The target was a class I SAM-dependent methyltransferase.

Target sequence: MFSAFRKYLLIPRLIRLSSAAPKDPRTAWDRFWGDIRSTGATGDVLWDSGSDHELNGYLPQMAQLDPSLPVVDVGCGNGSFTRLLAKHFPHALGLDYSANAVERARQESAGTTTASYAVCDMTAPDAAQTVATALEAAGWTGDANIFIRGVLHVLDRSGRAALAANLLPVVGTRGGVFLTETNFPGTPVDYVSHLGATRSSIPAPLEWAIRGLPMPGRFGAAQRAKAFAAADWNLIVEGSASIETRPLSNPSTPDLIPGYFALLRARQR

Starting nanobody, numbered sequentially along the chain: QVQLVETGGGLVQPGGSLRLSCTASGFTGIIKWMTWYRQAPGKQRELVAVIIVRANYTNYTDSVRGRFTISRDNTKNMVYLQMNSLKPEDTAVYYCNVNGNSSWGQGTQVTVSS

This is the structural model for those sequences.
Amino acid sequence: MFSAFRKYLLIPRLIRLSSAAPKDPRTAWDRFWGDIRSTGATGDVLWDSGSDHELNGYLPQMAQLDPSLPVVDVGCGNGSFTRLLAKHFPHALGLDYSANAVERARQESAGTTTASYAVCDMTAPDAAQTVATALEAAGWTGDANIFIRGVLHVLDRSGRAALAANLLPVVGTRGGVFLTETNFPGTPVDYVSHLGATRSSIPAPLEWAIRGLPMPGRFGAAQRAKAFAAADWNLIVEGSASIETRPLSNPSTPDLIPGYFALLRARQR
Amino acid sequence: QVQLVETGGGLVQPGGSLRLSCTASGFTGIIKWMTWYRQAPGKQRELVAVIIVRANYTNYTDSVRGRFTISRDNTKNMVYLQMNSLKPEDTAVYYCNVNGNSSWGQGTQVTVSS
Repeated sequence: MFSAFRKYLLIPRLIRLSSAAPKDPRTAWDRFWGDIRSTGATGDVLWDSGSDHELNGYLPQMAQLDPSLPVVDVGCGNGSFTRLLAKHFPHALGLDYSANAVERARQESAGTTTASYAVCDMTAPDAAQTVATALEAAGWTGDANIFIRGVLHVLDRSGRAALAANLLPVVGTRGGVFLTETNFPGTPVDYVSHLGATRSSIPAPLEWAIRGLPMPGRFGAAQRAKAFAAADWNLIVEGSASIETRPLSNPSTPDLIPGYFALLRARQR
Repeated sequence: QVQLVETGGGLVQPGGSLRLSCTASGFTGIIKWMTWYRQAPGKQRELVAVIIVRANYTNYTDSVRGRFTISRDNTKNMVYLQMNSLKPEDTAVYYCNVNGNSSWGQGTQVTVSS
């Protein structure tokens, strides 16, 4: 395994690998999804474990969400969590700003009639309209629940604030937000070493992410408080989360990334 | 049922200003967001600005950011669009909307020409 001193030998390799990633995040994510060949526990997508174990772990924390409302999966990627959510809510709407992600999600979800998808940038001026239109197309009007996994930690401060503001009309008075985000305490080198990277060997799904995407940020209680301001949001519960990757070191066991979860509702006025 | 009335359009020279107003009536629910759209001849209707009512949060399409300001009068169910530094490319019929309602007003024509 990698010692504290030896992990710094990764820095030149990480710089070289990440230099090929497009600087514009939207371009980077759309290219990433366009280049994916397979998903699931043996596929190309690092954060797709192919199991329901992570979501089942969140269900006790999500128990305060209204199960009679649809759920909107923000940043749905290939739809893995959207399909799982569709088992627990009457409808799941997956959103991603990558058209390639949405197309793959639709293809992979053909057998799930209670899931639907739309291209949507939740930080954009048209976000509230896009969500309303997509929910109406699925037969839903009114308030919805929100599920966010692995989106906020890659947004900057203004993007996080825009996303939180745009969610207010979606949740209304009845809905809530469950979010779970990576919150790794170390440097980018520590993060990749945690996932099994060494000077001589980087797991293929991790290398794929490094080549195509910006490094993840942190999202914990401080970032949540800034993005979901107390003037507009009421914090119900928060805590530590374990975010699954697809199996990397042991083919039968997902690897885990330290994370942060929170459950929020719009403050009633 | 929902009725939207846009006013304040007109002919203005490049660099000039206009202030559009929109009155929403017949609305029976909670207003969650309000928008301004515009449609130039031969083009599709495009979003210009949005205000998220609960947060009093505003956002804009890039072509108008810094020049246009959306605002709202909470007491009158009115939304405004202050348009400064107008350009010929801003020539369009401007429409307001409430909560993405399928009903549209007649709009108000803005023409920017020398």

All structures and effects on binding described here were computed, and none was measured.

The first variant changed Y to D at position 57 of the binder, in CDR2, where the tyrosine lay against the target's helical A162 and A165. With this edit, affinity was expected to fall far below that of the starting design, which remained the template. No reliable binding pose emerged. A short, charged side chain was probably a poor substitute for a ring covering alanine methyl groups.

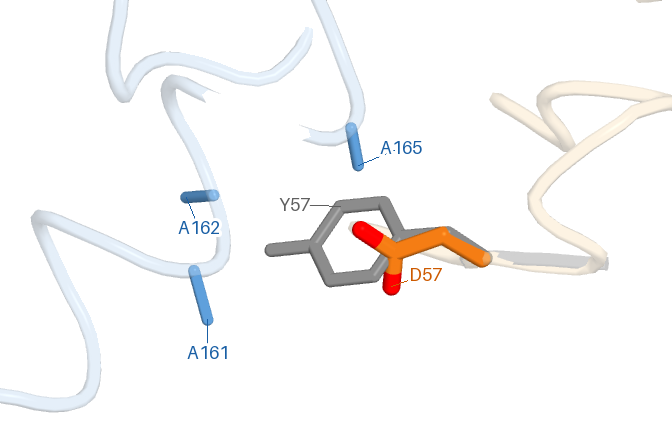
Y to D at position 57, overlaid on the template's pose, with the old side chain gray, the new one orange and target A161, A162 and A165 blue. Here and below, any dashes link polar atoms that lie close in one sampled model; the description keeps to bonds found in a majority of the models.

Next came R to I at position 54 in CDR2. The arginine touched target L168, hydrogen-bonded to the backbone of target R267 and used its own backbone to bond to target R269, a nearby positive charge. Against the template, predicted binding favored the variant, which became the new template. Isoleucine kept the L168 contact without those hydrogen bonds, and binder N59 lost its bond to the backbone of target T123. Relief of charge repulsion may have outweighed these losses, at least in this sequence background.

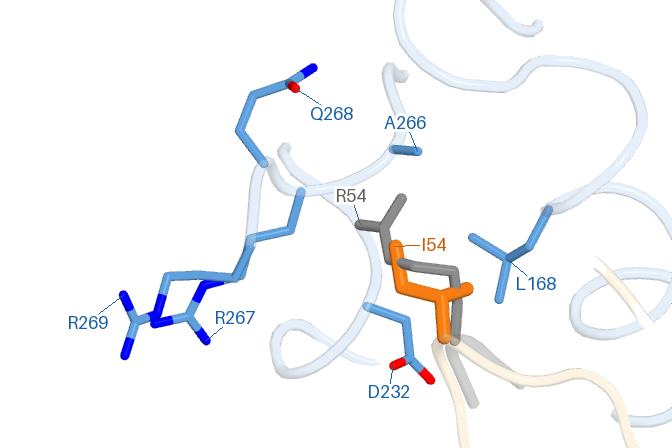
R to I at position 54, with target L168, R267 and R269.

K to V at position 32 replaced a CDR1 lysine that formed a salt bridge with target D143, rested on target P169 and hydrogen-bonded to that proline's backbone. Compared with the template, the edit was predicted to reduce affinity greatly. The binder could not be placed with confidence, likely because valine had neither the charge nor the reach for those polar contacts.

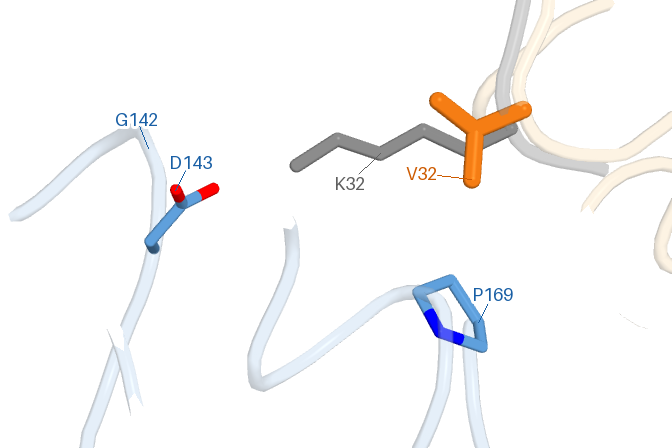
K to V at position 32, overlaid on the template's pose, with target D143 and P169.

Y to G at position 57 removed the side chain covering target A162 and A165. A large drop in affinity was predicted, and the pose was uncertain. Glycine introduced no charge, which suggested that losing the ring mattered in itself, although a looser backbone may have contributed.

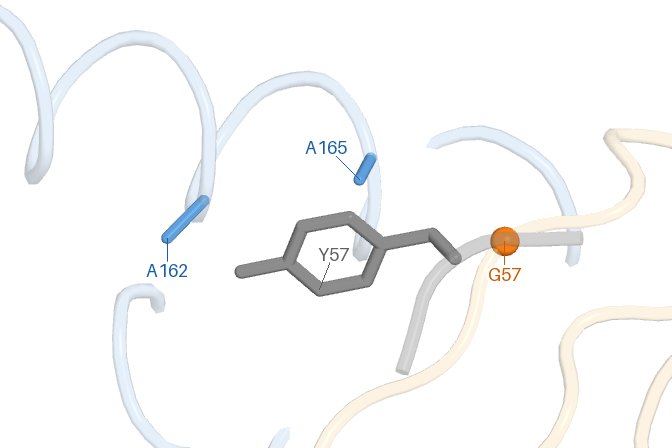
Y to G at position 57, with target A162 and A165.

One variant combined I to V at position 54, Y to F at position 57 and N to S at position 59. On the target, the isoleucine touched L168, the tyrosine A162 and A165, and the asparagine P125. In modelled binding, the advantage went to the template. All those contacts persisted, and phenylalanine also reached target A161, so the contacts did not explain the decline or single out an edit.

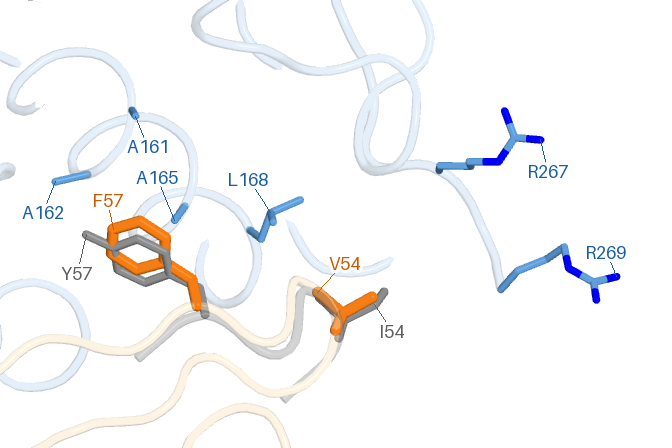
Y to F at position 57 and I to V at position 54, with target A161, A162, A165 and L168.

S to K at position 102 altered a CDR3 residue with no consistent target contact. This edit was predicted to enhance affinity over the template and was carried forward. The lysine formed a salt bridge with E136 on a target helix, probably because its long, positive side chain could reach an acid that serine could not.

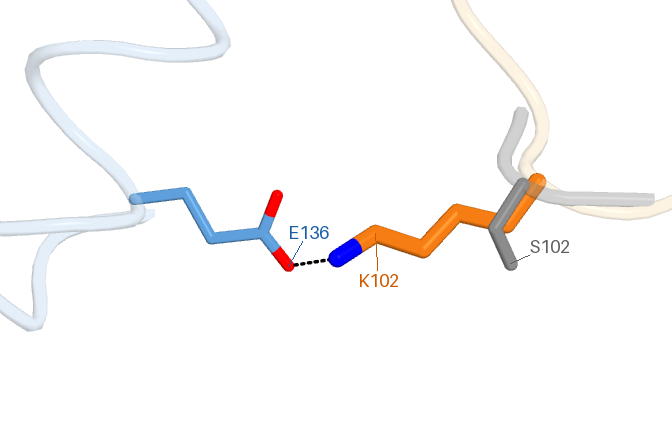
S to K at position 102, with target E136.

W to Y at position 33 was tried with I to R at position 54 and K to S at position 102. The CDR1 tryptophan spanned target A128, Q129, A132 and P169, while the isoleucine met target L168 and the lysine paired with target E136. With these edits, affinity was expected to decrease. Tyrosine hydrogen-bonded to Q129 but lost A132, arginine regained the backbone bond to target R267 while sitting near the like charge of R269, and serine lost the salt bridge. Any of the edits could have contributed.

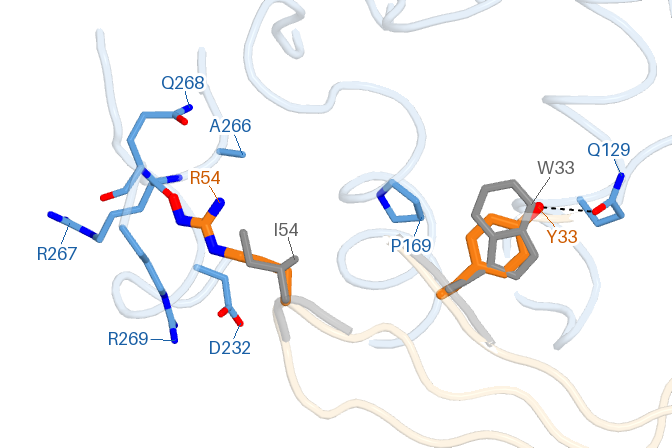
I to R at position 54 and W to Y at position 33, with target Q129, P169, R267 and R269.

Y to V at position 57 put a branched hydrophobic residue where the ring met target A162 and A165. The template held a large advantage in predicted binding. The variant had no dependable pose, suggesting that hydrophobicity alone was insufficient here.

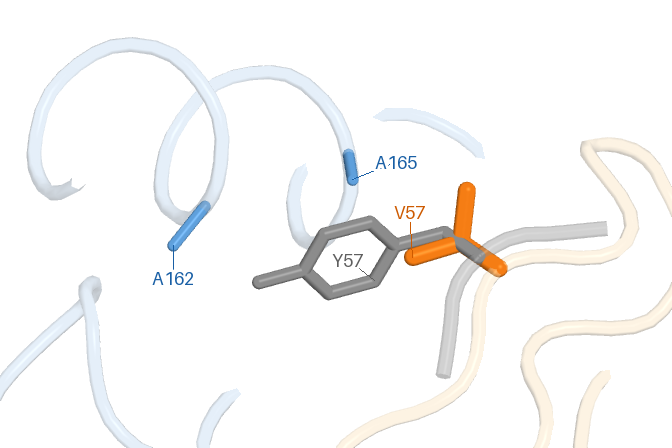
Y to V at position 57, with target A162 and A165.

N to H at position 59 changed a CDR2 residue resting on P125 in a target loop. Relative to the template, it was predicted to reduce affinity sharply. No convincing complex was obtained, perhaps because the bulkier ring fitted poorly beside that loop.

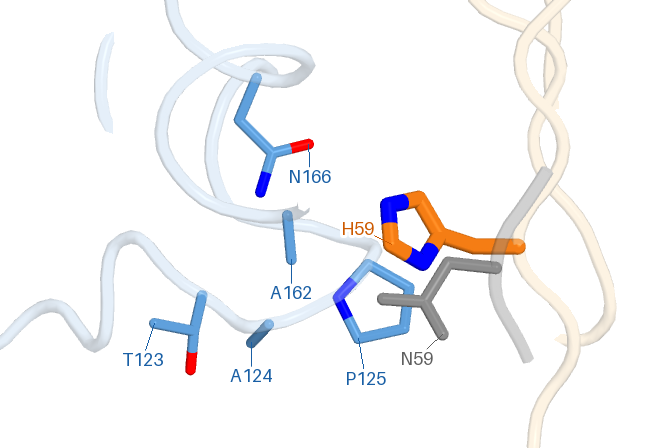
N to H at position 59, with target T123, A124 and P125.

The next variant carried W to L at position 33, A to F at position 55 and K to T at position 102. The tryptophan covered target A128, Q129, A132 and P169, the alanine grazed target L168 and D232, and the lysine paired with target E136. Affinity was expected to decrease steeply. The pose was unresolved, and the smaller surface at 33, added bulk at 55 and lost charge at 102 were all plausible causes.

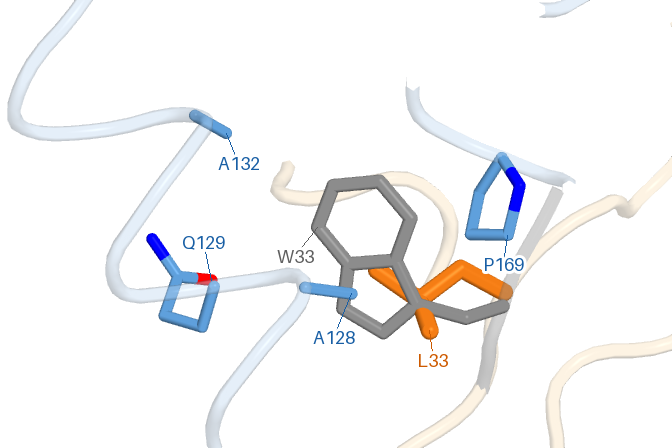
W to L at position 33, overlaid on the template's pose, with target A128, Q129, A132 and P169.

K to Y at position 102 exchanged the partner of target E136 for an aromatic residue. Computed binding favored the template by a wide margin. Tyrosine found no lasting contact with the target, which implied that the position depended on charge more than size.

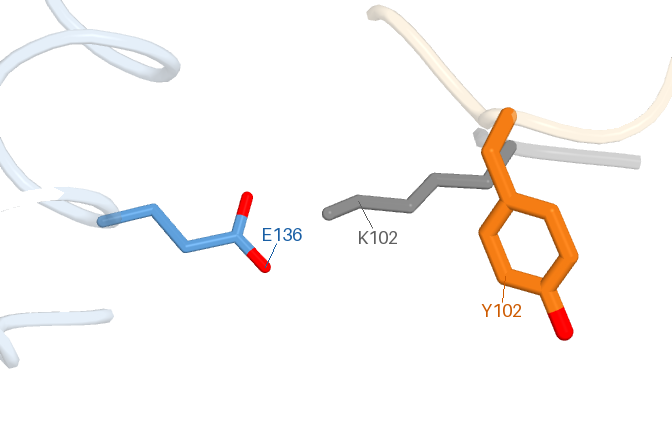
K to Y at position 102, with target E136.

V to I at position 50, I to T at position 54 and A to Q at position 55 came together in CDR2. The valine touched target P125, the isoleucine touched target L168, and the alanine brushed target L168 and D232. The combination was predicted to reduce affinity greatly. It gave no trustworthy pose, so crowding at P125 and extra polarity beside L168 remained only possible explanations.

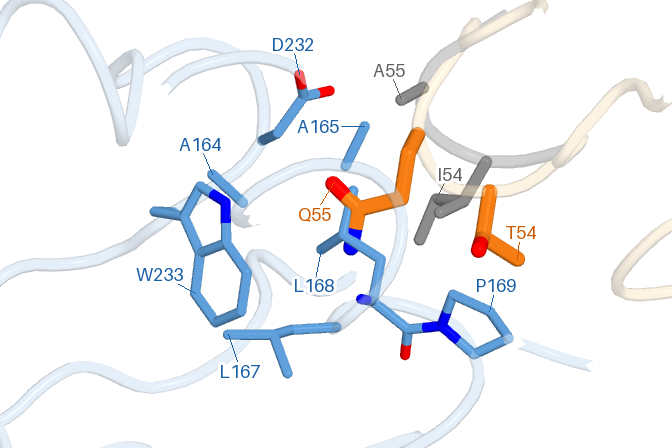
A to Q at position 55 and I to T at position 54, overlaid on the template's pose, with target L168, P169 and D232.

Another variant joined I to P at position 30, N to D at position 59 and G to A at position 100. The isoleucine had no regular target contact, the asparagine lay on target P125, and the glycine's backbone hydrogen-bonded to target Q129. With these edits, affinity was expected to increase, and all three entered the template. Proline made no stable contact, aspartate stayed on P125, and alanine only skimmed target Q129 and A132, without the hydrogen bond. The contacts did not account for the gain. Proline and alanine may have stiffened their loops, but no edit was tested alone.

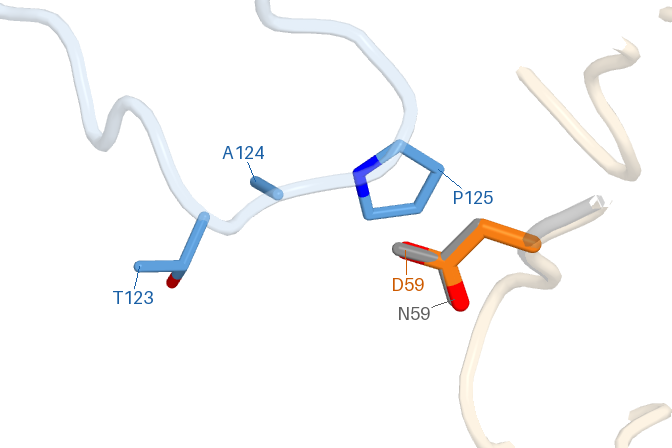
N to D at position 59, with target T123, A124 and P125.

Y to L at position 57 replaced the ring on target A162 and A165 with a large aliphatic side chain. In predicted binding, the template came out far ahead. Leucine, like valine, left the pose uncertain, supporting the inference that these alanines suited a flat aromatic face.

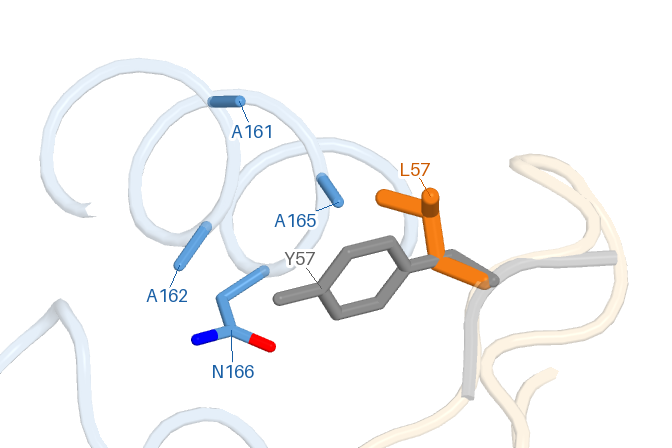
Y to L at position 57, overlaid on the template's pose, with target A162 and A165.

I to R at position 54 restored the starting residue where isoleucine now touched target L168 and R269. The edit was predicted to leave affinity about the same, and the template kept isoleucine. Arginine touched L168 and bonded to the backbone of target R267, again near the positive R269. The bond and the repulsion may have balanced here, so isoleucine's earlier advantage seemed to depend on the rest of the binder.

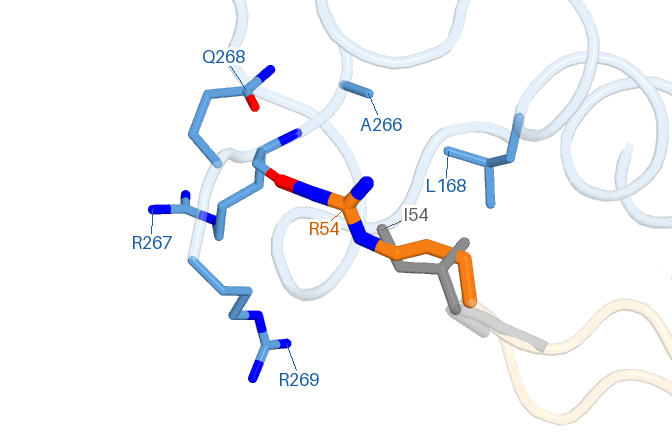
I to R at position 54, with target L168, R267 and R269.

W to F at position 33 was combined with Y to F at position 57 and A to N at position 100. On the target, the tryptophan covered A128, Q129, A132 and P169, the tyrosine met A162 and A165, and the alanine lightly touched Q129 and A132. A large decrease in affinity was expected for this variant. Binder F33 kept only Q129 and P169, while F57 kept both alanines. Binder N100 touched Q129 and hydrogen-bonded to target T133, and the backbone of binder I54 gained a bond to target R269. The new bonds may not have repaid the lost tryptophan surface, though no edit was isolated.

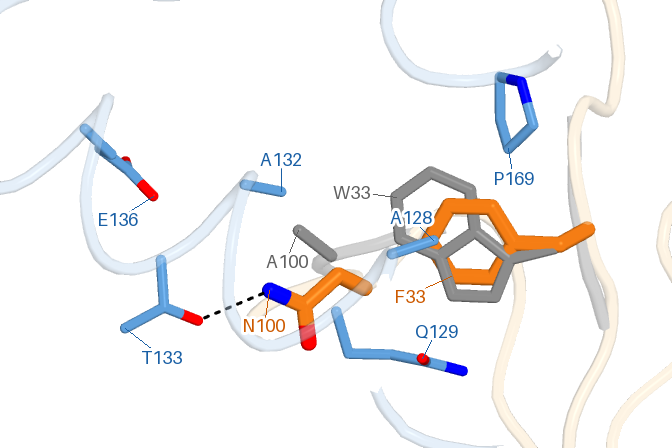
W to F at position 33 and A to N at position 100, with target A128, Q129, A132, T133 and P169.

V to G at position 50 came with I to V at position 52 and Y to R at position 57. The valine rested on target P125, the isoleucine on target P169, and the tyrosine on target A162 and A165. Modelled binding strongly favored the template. No reliable pose was found, consistent with other losses of the ring at 57, although trimming the side chains facing the prolines may also have mattered.

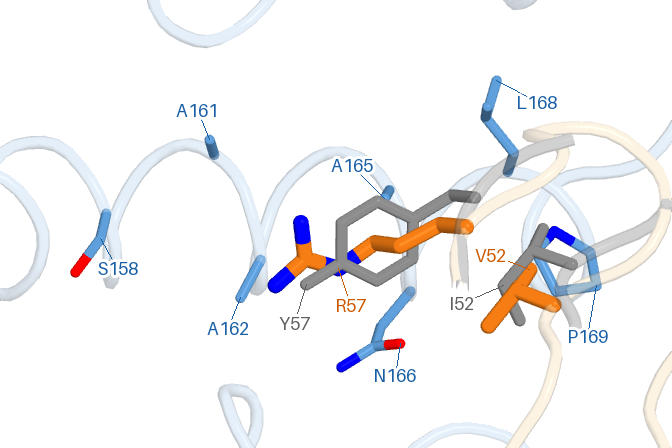
Y to R at position 57 and I to V at position 52, with target A162, A165 and P169.

The best design was the last template, with I to P at position 30, R to I at position 54, N to D at position 59, G to A at position 100 and S to K at position 102. It was predicted to bind far better than the start, through a confidently modelled interface.

Final sequence: QVQLVETGGGLVQPGGSLRLSCTASGFTGPIKWMTWYRQAPGKQRELVAVIIVIANYTDYTDSVRGRFTISRDNTKNMVYLQMNSLKPEDTAVYYCNVNANKSWGQGTQVTVSS

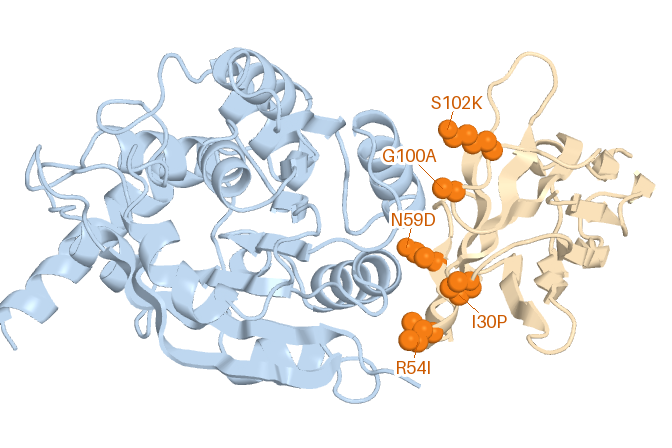
The final complex, with the target pale blue, the binder pale orange and side chains differing from the start as orange spheres.

Overall, the predictions favored a largely hydrophobic binder surface with lysines placed to meet the target's acids. Binder W33 supplied a broad ring over target A128, Q129, A132 and P169, and binder Y57 an aromatic face for target A162 and A165. The binder's aliphatic L47 and V50 lay against target P125, and its I52 against target P169. Binder K32 and K102 formed salt bridges with target D143 and E136, respectively. Beside target L168, isoleucine at position 54 beat or matched arginine, depending on background, while position 59 accommodated asparagine or aspartate against target P125.

The predictions argued against removing either lysine, putting a nonaromatic residue at 57 or placing histidine at 59. Smaller residues at 33 and phenylalanine at 57 also fared poorly, though only ever alongside other edits, and extra hydrogen bonds were no guarantee of better predicted binding.